# Fitting a nanobody to a DUF4286 family protein

A surface that mixes charged and oily groups is an awkward one to bind. Covering a charge costs water contacts that the binder must replace, while hydrophobic side chains need partners of a suitable shape. This site, on a DUF4286 family protein from Pseudomonadota, poses both problems, with acidic helices lying beside nonpolar residues and exposed backbone.

The binder is a nanobody of 115 residues. All structures and binding outcomes here come from computation, and none has been checked by experiment.

Target sequence: MGDTKTTLVEFVVQGPAPDEWRMVLVEQGPWAPPLDGHLSRLQDRMYGCVEAALDGQLAERFPQSHGQHVVIQIDCYDLPRREVEEFFDRFSQGVFKYPDYRDALVASPFVKTLRFEIAFDADDRT

Starting nanobody: EVQLVESGGGLVQTGDSLRLSCAASGSDFSKYSSAWFRQAPGKQRELVARVFRSGAKFYADFAKVRFTISRDTAKQTVYLQMSSLRPEDTAVYYCAVSDFADRYWGQGTQVTVSS

Folding the sequences together gives this model.
């Protein structure tokens, strides 16, 4: 309510392939029930990242990413894995079924491909 | 840093129309995509409509028929035209713009639709 700014992307990394660029979102739990508000906020972040990539904002900040592969990566810490994975699967499989997003992806000169990855906490990290 | 000021909210009757305005200052509007969100009491903030920097538009399902997003680049302003308002449209409406890293929010404007 009182926030004038919310974070979409914590950082960007190149790789592991040299033509691949990752927009990294960090989600730090624990998430207190109900999960609806937390998931809605995450959804807004993910939509924001998709739009910024397709709109050329990533390429403005990182010119070497122009026309290359983009991954929106969500790093999750202390979150309810099952519920978050279900949400992630629905979003990643559905976002480009909306005509406006699909057409934006096809037309974008800034992004060759756009995909999503998710990882969970210290047990899943190296 | 971009600053956003919403206006145009108020108390209206079911069936009325309202036009919300969001004026941007402190940065060039063309650097951002723009959106309207709303938050009803006890509910999560939800997207109403979005316009990409290219001019392409996206609407939430509840808004497709009754609401129109537009922007006037010369005036640095984004609008939400709402028609056929219903009590369930009662909410605080927030303007938002987004760059690569962050989303910036206005303070919101209250829309209250009485039956």
């Amino acid at each position: 309510m009182g926030d004038t700014k919310t974070t979409l992307v914590e950082f960007v990394v190149q790789g592991p392939a040299p033509d691949e660029w990752r927009m990294v979102l960090v989600e730090q739990g624990p998430w207190a029930p109900p999960l609806d508000g937390h998931l809605s906020r995450l959804q807004d972040r993910m939509y924001g990242c998709v739009e910024a990539a397709l709109d050329g904002q990533l390429a403005e900040r990182f010119p070497q990413s122009h026309g290359q592969h983009v991954v929106i990566q969500i790093d999750c810490y202390d979150l309810p894995r099952r519920e978050v994975e279900e949400f992630f699967d629905r979003f990643s499989q559905g976002v480009f079924k909306y005509p406006d997003y699909r057409d934006a992806l096809v037309a974008s000169p800034f992004v060759k491909t756009l995909r999503f990855e998710i990882a969970f906490d210290a047990d899943d990290r190296t | 840093e971009v600053q956003l000021v919403e206006s145009g909210g108020g108390l209206v009757q079911t069936g009325d129309s309202l036009r919300l305005s969001c004026a941007a200052s402190g940065s060039d509007f063309s650097k951002y995509s723009s959106a309207w969100f709303r938050q009803a009491p006890g509910k999560q903030r939800e997207l109403v409509a979005r316009v990409f920097r290219s001019g392409a538009k996206f609407y939430a399902d509840f808004a497709k028929v009754r609401f129109t997003i537009s922007r006037d680049t010369a005036k640095q302003t984004v609008y939400l035209q709402m028609s056929s308002l219903r009590p369930e449209d009662t909410a605080v409406y927030y303007c938002a713009v987004s760059d690569f890293a962050d989303r910036y929010w206005g303070q919101g404007t209250q829309v209250t639709v009485s039956s």

Numbering runs sequentially along each chain and follows no antibody scheme. Each round modifies the baseline, the best design so far, and is compared with it.

## Round 1: R103M

With R103M in CDR3, predicted affinity is far lower. The original arginine forms a salt bridge with target D44, rests against L8 and makes a backbone hydrogen bond with T6. Methionine is long but uncharged, and the variant yields no reliable binding pose. Losing the charge pair is a plausible cause. The starting design remains the baseline.

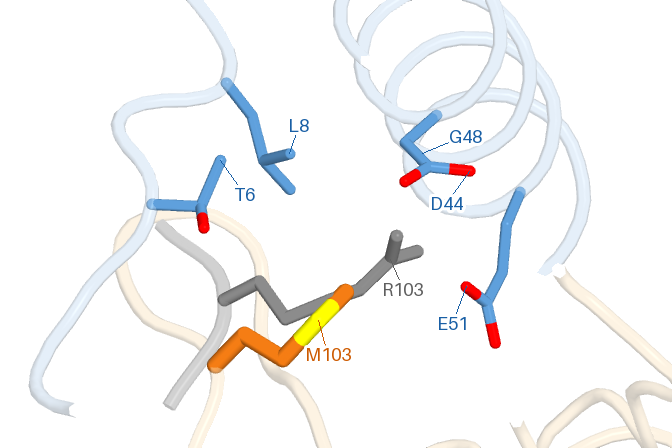
R103M near target T6, L8, D44 and E51, with the old side chain gray, the new one orange and target residues blue. The close-ups each come from a single predicted structure, whose polar contacts are dashed; the text goes by what most predictions agree on, which may be fewer bonds.

## Round 2: D102N

D102N, also in CDR3, leaves predicted affinity about the same. Aspartate forms a salt bridge with target K5, whereas the similarly shaped asparagine keeps the contact without the charge. This pairing seems to contribute little, and D102 stays.

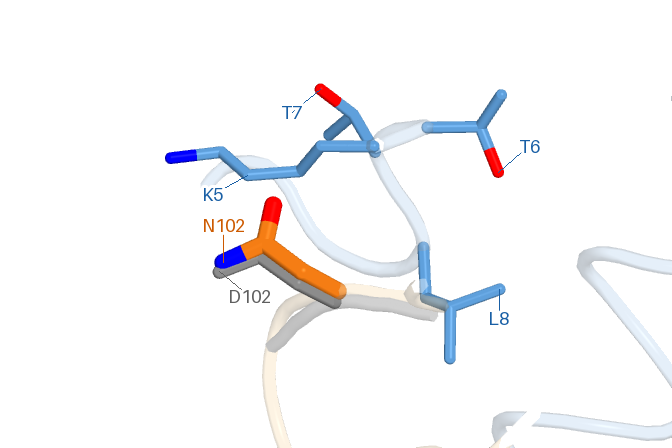
D102N alongside target K5, T6, T7 and L8.

## Round 3: F58I and F100L

Predicted affinity is higher when F58I in CDR2 is combined with F100L in CDR3. At binder position 58, phenylalanine touches target Y98 and Y101, while isoleucine touches target D100 and Y101. At binder position 100, leucine keeps the contacts with target L58, R61 and F62 and the backbone hydrogen bond to Q57, but no longer reaches V9, V12 or M23.

Elsewhere, binder K31 gains a backbone hydrogen bond to Q57, and binder F52 loses touch with target Y101. This round alone cannot say which substitution helps. Both enter the baseline.

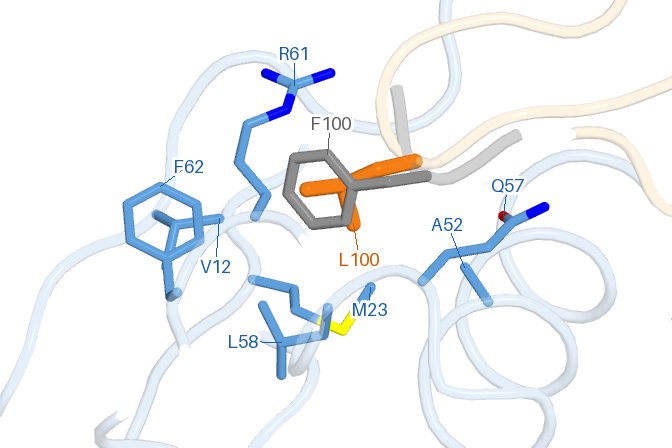
F100L among target V12, M23, Q57, L58, R61 and F62.

## Round 4: I58A

Trimming the new isoleucine with I58A lowers predicted affinity. Alanine still touches target D100 and Y101, but a methyl group probably covers them less well. Binder R50 and W105 pick up contacts, while the K31 hydrogen bond to target Q57 and the R53 salt bridge to target D55 disappear. I58 is retained.

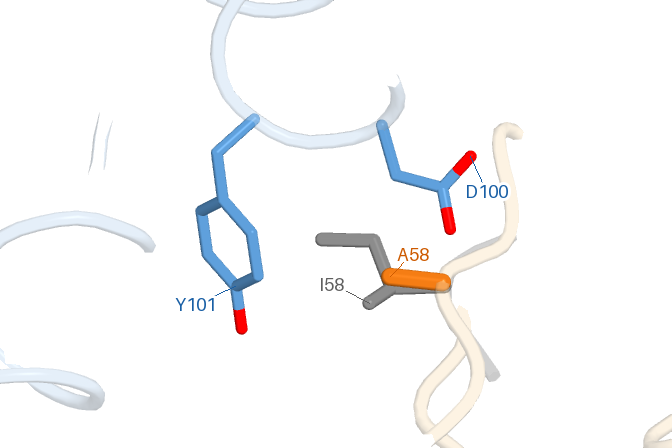
I58A beside target D100 and Y101.

## Round 5: A101F

A101F in CDR3 raises predicted affinity. Alanine takes part through backbone hydrogen bonds with target L8 and V9. Phenylalanine preserves these and lays its ring against V9 and R61. The added packing appears to outweigh the loss of the hydrogen bond from binder L100 to target Q57, and F101 joins the baseline.

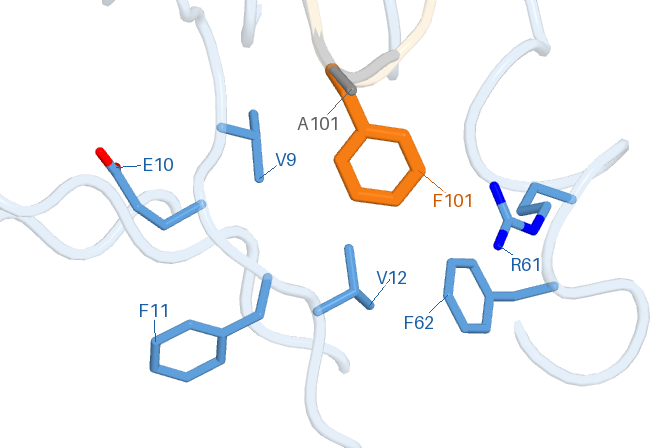
A101F with target V9, V12, R61 and F62.

## Round 6: F101P

Predicted affinity is far lower after F101P at the same position. Proline still touches target V9, but both it and binder L100 lose contact with R61. The K31 hydrogen bond to target Q57 and the R53 salt bridge to D55 also go, although some contacts form elsewhere.

The model retains backbone bonding to target L8 and V9. Even so, proline has no amide hydrogen to donate and restricts the backbone, so it may suit this stretch poorly. F101 stays.

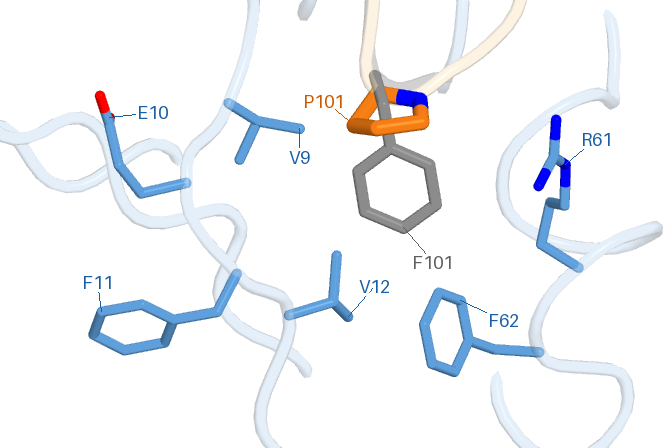
F101P with target V9, V12, R61 and F62.

## Round 7: L100H

L100H in CDR3 gives a much lower predicted affinity. Leucine sits against target L58, R61 and F62. Histidine leaves L58 and F62, lying instead along Q57, E60 and R61 and hydrogen bonding to Q57 and E60. Binder F101 gains contacts with target V12, M23 and L58, while K31 loses its bond to Q57. The new interactions apparently cannot replace a nonpolar side chain here, so the baseline keeps L100.

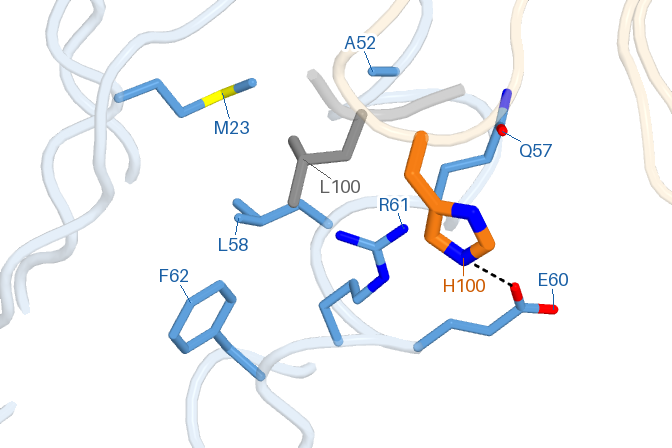
L100H among target Q57, L58, E60, R61 and F62.

## Round 8: I58F

Restoring the CDR2 phenylalanine with I58F makes no real difference to predicted affinity. Both side chains touch target D100 and Y101, and binder F101 adds a contact with target F62. Either bulky hydrophobe seems adequate. This points to F100L as the likelier source of the gain in round 3, although the background now includes F101. I58 remains.

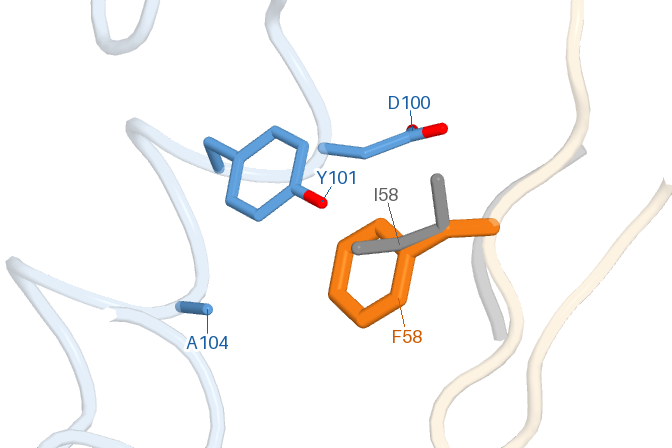
I58F beside target D100, Y101 and A104.

## Round 9: S33R

With S33R in CDR1, predicted affinity is higher. Serine only grazes target E51, D55 and Q57. Arginine extends across E51, A52 and D55, forms a salt bridge with E51, and hydrogen bonds to Q57 and the backbone of G48. It seems to fill space that serine leaves unused.

Binder R103 gives up some contact with target D44 but keeps its salt bridge. R33 is carried forward.

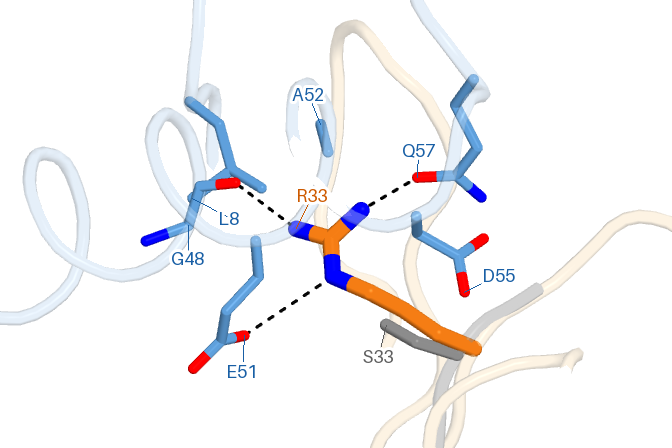
S33R facing target G48, E51, A52, D55 and Q57.

## Round 10: R33E and R103H

Pairing R33E in CDR1 with R103H in CDR3 leaves predicted affinity far lower. Glutamate loses arginine's hydrogen bonds and brings negative charge close to target E51 and D55. Histidine keeps the backbone bond to target T6, but loses the L8 contact and the D44 salt bridge. Either substitution could be costly, and their effects cannot be separated. Both arginines stay.

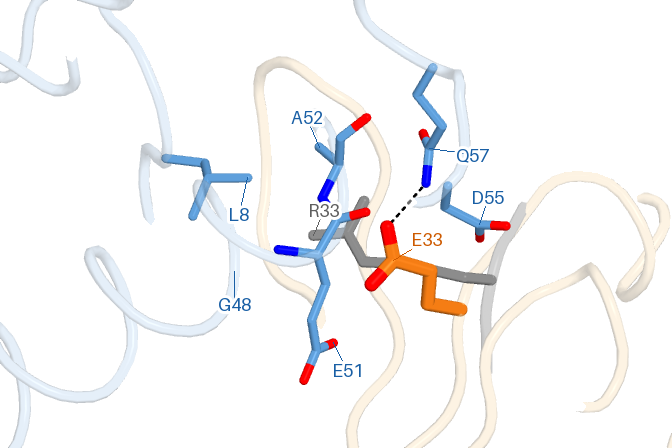
R33E facing target G48, E51, A52, D55 and Q57.

## Round 11: R33Y

Predicted affinity holds about level with R33Y. Tyrosine cannot form the salt bridge to target E51, yet it hydrogen bonds to the G48 backbone and covers E51, A52, D55 and Q57. Elsewhere, binder Y59 and K64 gain polar contacts with target D100, while S98 loses its bond to Q57. Positive charge therefore looks optional at position 33, though those other shifts may help compensate. The baseline keeps R33.

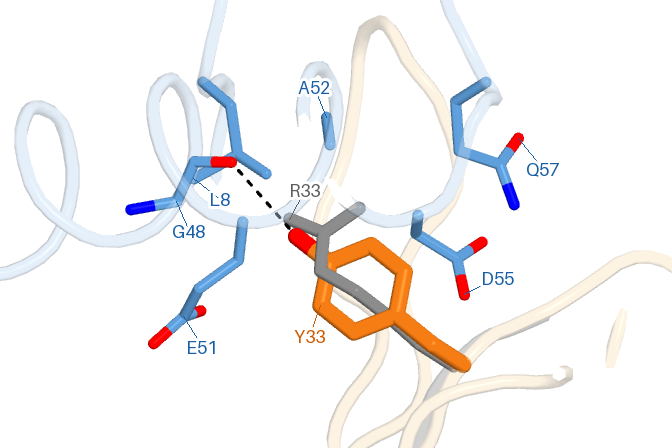
R33Y facing target G48, E51, A52, D55 and Q57.

## Round 12: R33K

R33K preserves the charge, and predicted affinity is lower. Lysine touches target E51 and hydrogen bonds to Q57, but lacks the salt bridge, the G48 bond and the packing against A52 and D55. Arginine and tyrosine both end in broad, flat groups that reach G48, which suggests that shape and reach matter more than charge alone. R33 stays.

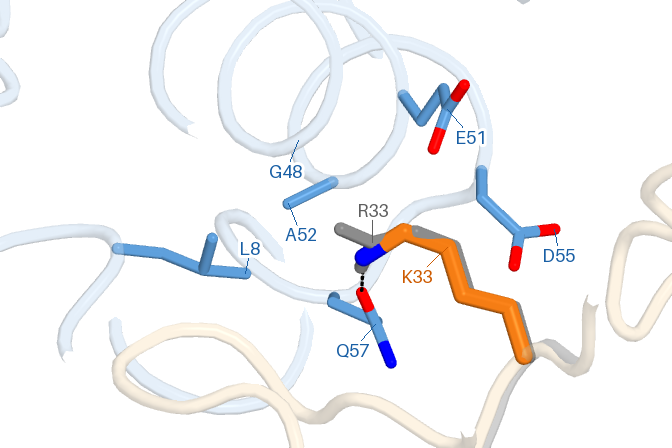
R33K facing target G48, E51, A52, D55 and Q57.

## Round 13: D102R

Reversing a CDR3 charge with D102R leaves predicted affinity essentially unchanged. The salt bridge with target K5 gives way to a close approach of like charges, and binder E1 pairs with K5 instead. That new partner may offset the loss, but the neutral asparagine result also suggests a tolerant position. D102 is kept.

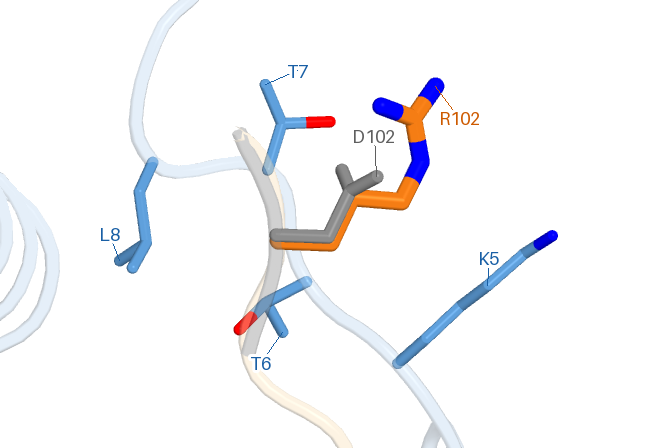
D102R alongside target K5, T6, T7 and L8.

## Round 14: L100Q

Predicted affinity drops with L100Q in CDR3. Glutamine touches target Q57 and R61 but, like histidine, loses L58 and F62. Binder F101 gains a contact with target V12. With both polar replacements faring worse, hydrophobic packing against L58 and F62 is probably what this position supplies. Leucine stays.

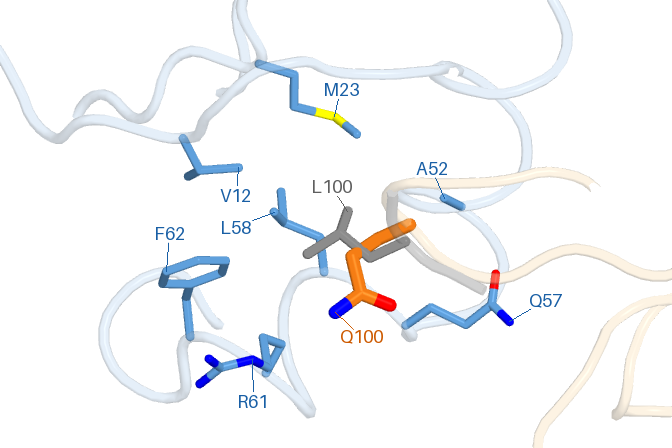
L100Q among target Q57, L58, R61 and F62.

## Round 15: R33N and R103G

R33N in CDR1 and R103G in CDR3 together give a far lower predicted affinity. Asparagine only brushes target L8 and Q57, and glycine has marginal contact with T6 and T7. The salt bridges to target E51 and D44 from these positions are gone. The nanobody shifts its pose, and binder R50 moves from E51 to D44. Neither substitution can be blamed individually, and the baseline is unchanged.

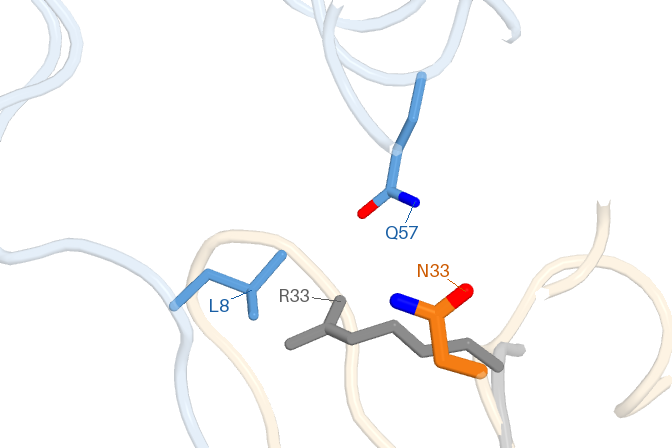
R33N near target L8 and Q57, with the old binder superimposed on the new pose.

## The resulting design

The best design overall is the one from round 9, carrying S33R, F58I, F100L and A101F. Its predicted affinity is far higher than that of the starting nanobody, and its interface is modelled with confidence.

Final nanobody: EVQLVESGGGLVQTGDSLRLSCAASGSDFSKYRSAWFRQAPGKQRELVARVFRSGAKIYADFAKVRFTISRDTAKQTVYLQMSSLRPEDTAVYYCAVSDLFDRYWGQGTQVTVSS

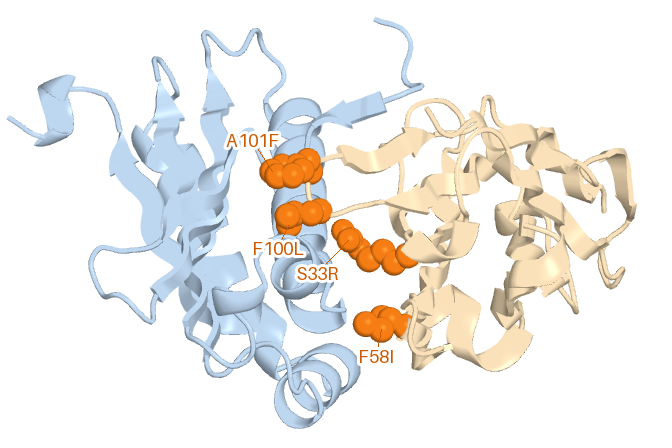
The whole final complex, with the target pale blue, the binder pale orange and side chains that differ from the start as orange spheres.

## What this target wants

In CDR3, the predictions favor leucine at binder position 100, against target L58 and F62, and phenylalanine at 101, against V9, R61 and F62. They also favor keeping R103 opposite target D44. Every design without it fares far worse, though only methionine is tried in isolation. Position 102 accepts negative, neutral or positive side chains.

Binder position 33 does best with arginine or tyrosine, which span the target helix and reach the G48 backbone. Position 58 suits a bulky hydrophobe, isoleucine or phenylalanine, against target D100 and Y101. The modelled interface also includes binder R50 and R53, paired with target E51, D55 and E60, and the backbone bond from W105 to target T4, but these positions are untested.

The predictions argue against polar side chains at binder position 100, proline at 101, alanine at 58 and lysine at 33. Glutamate at 33 also looks risky beside the target's acidic residues, although it is never tried alone.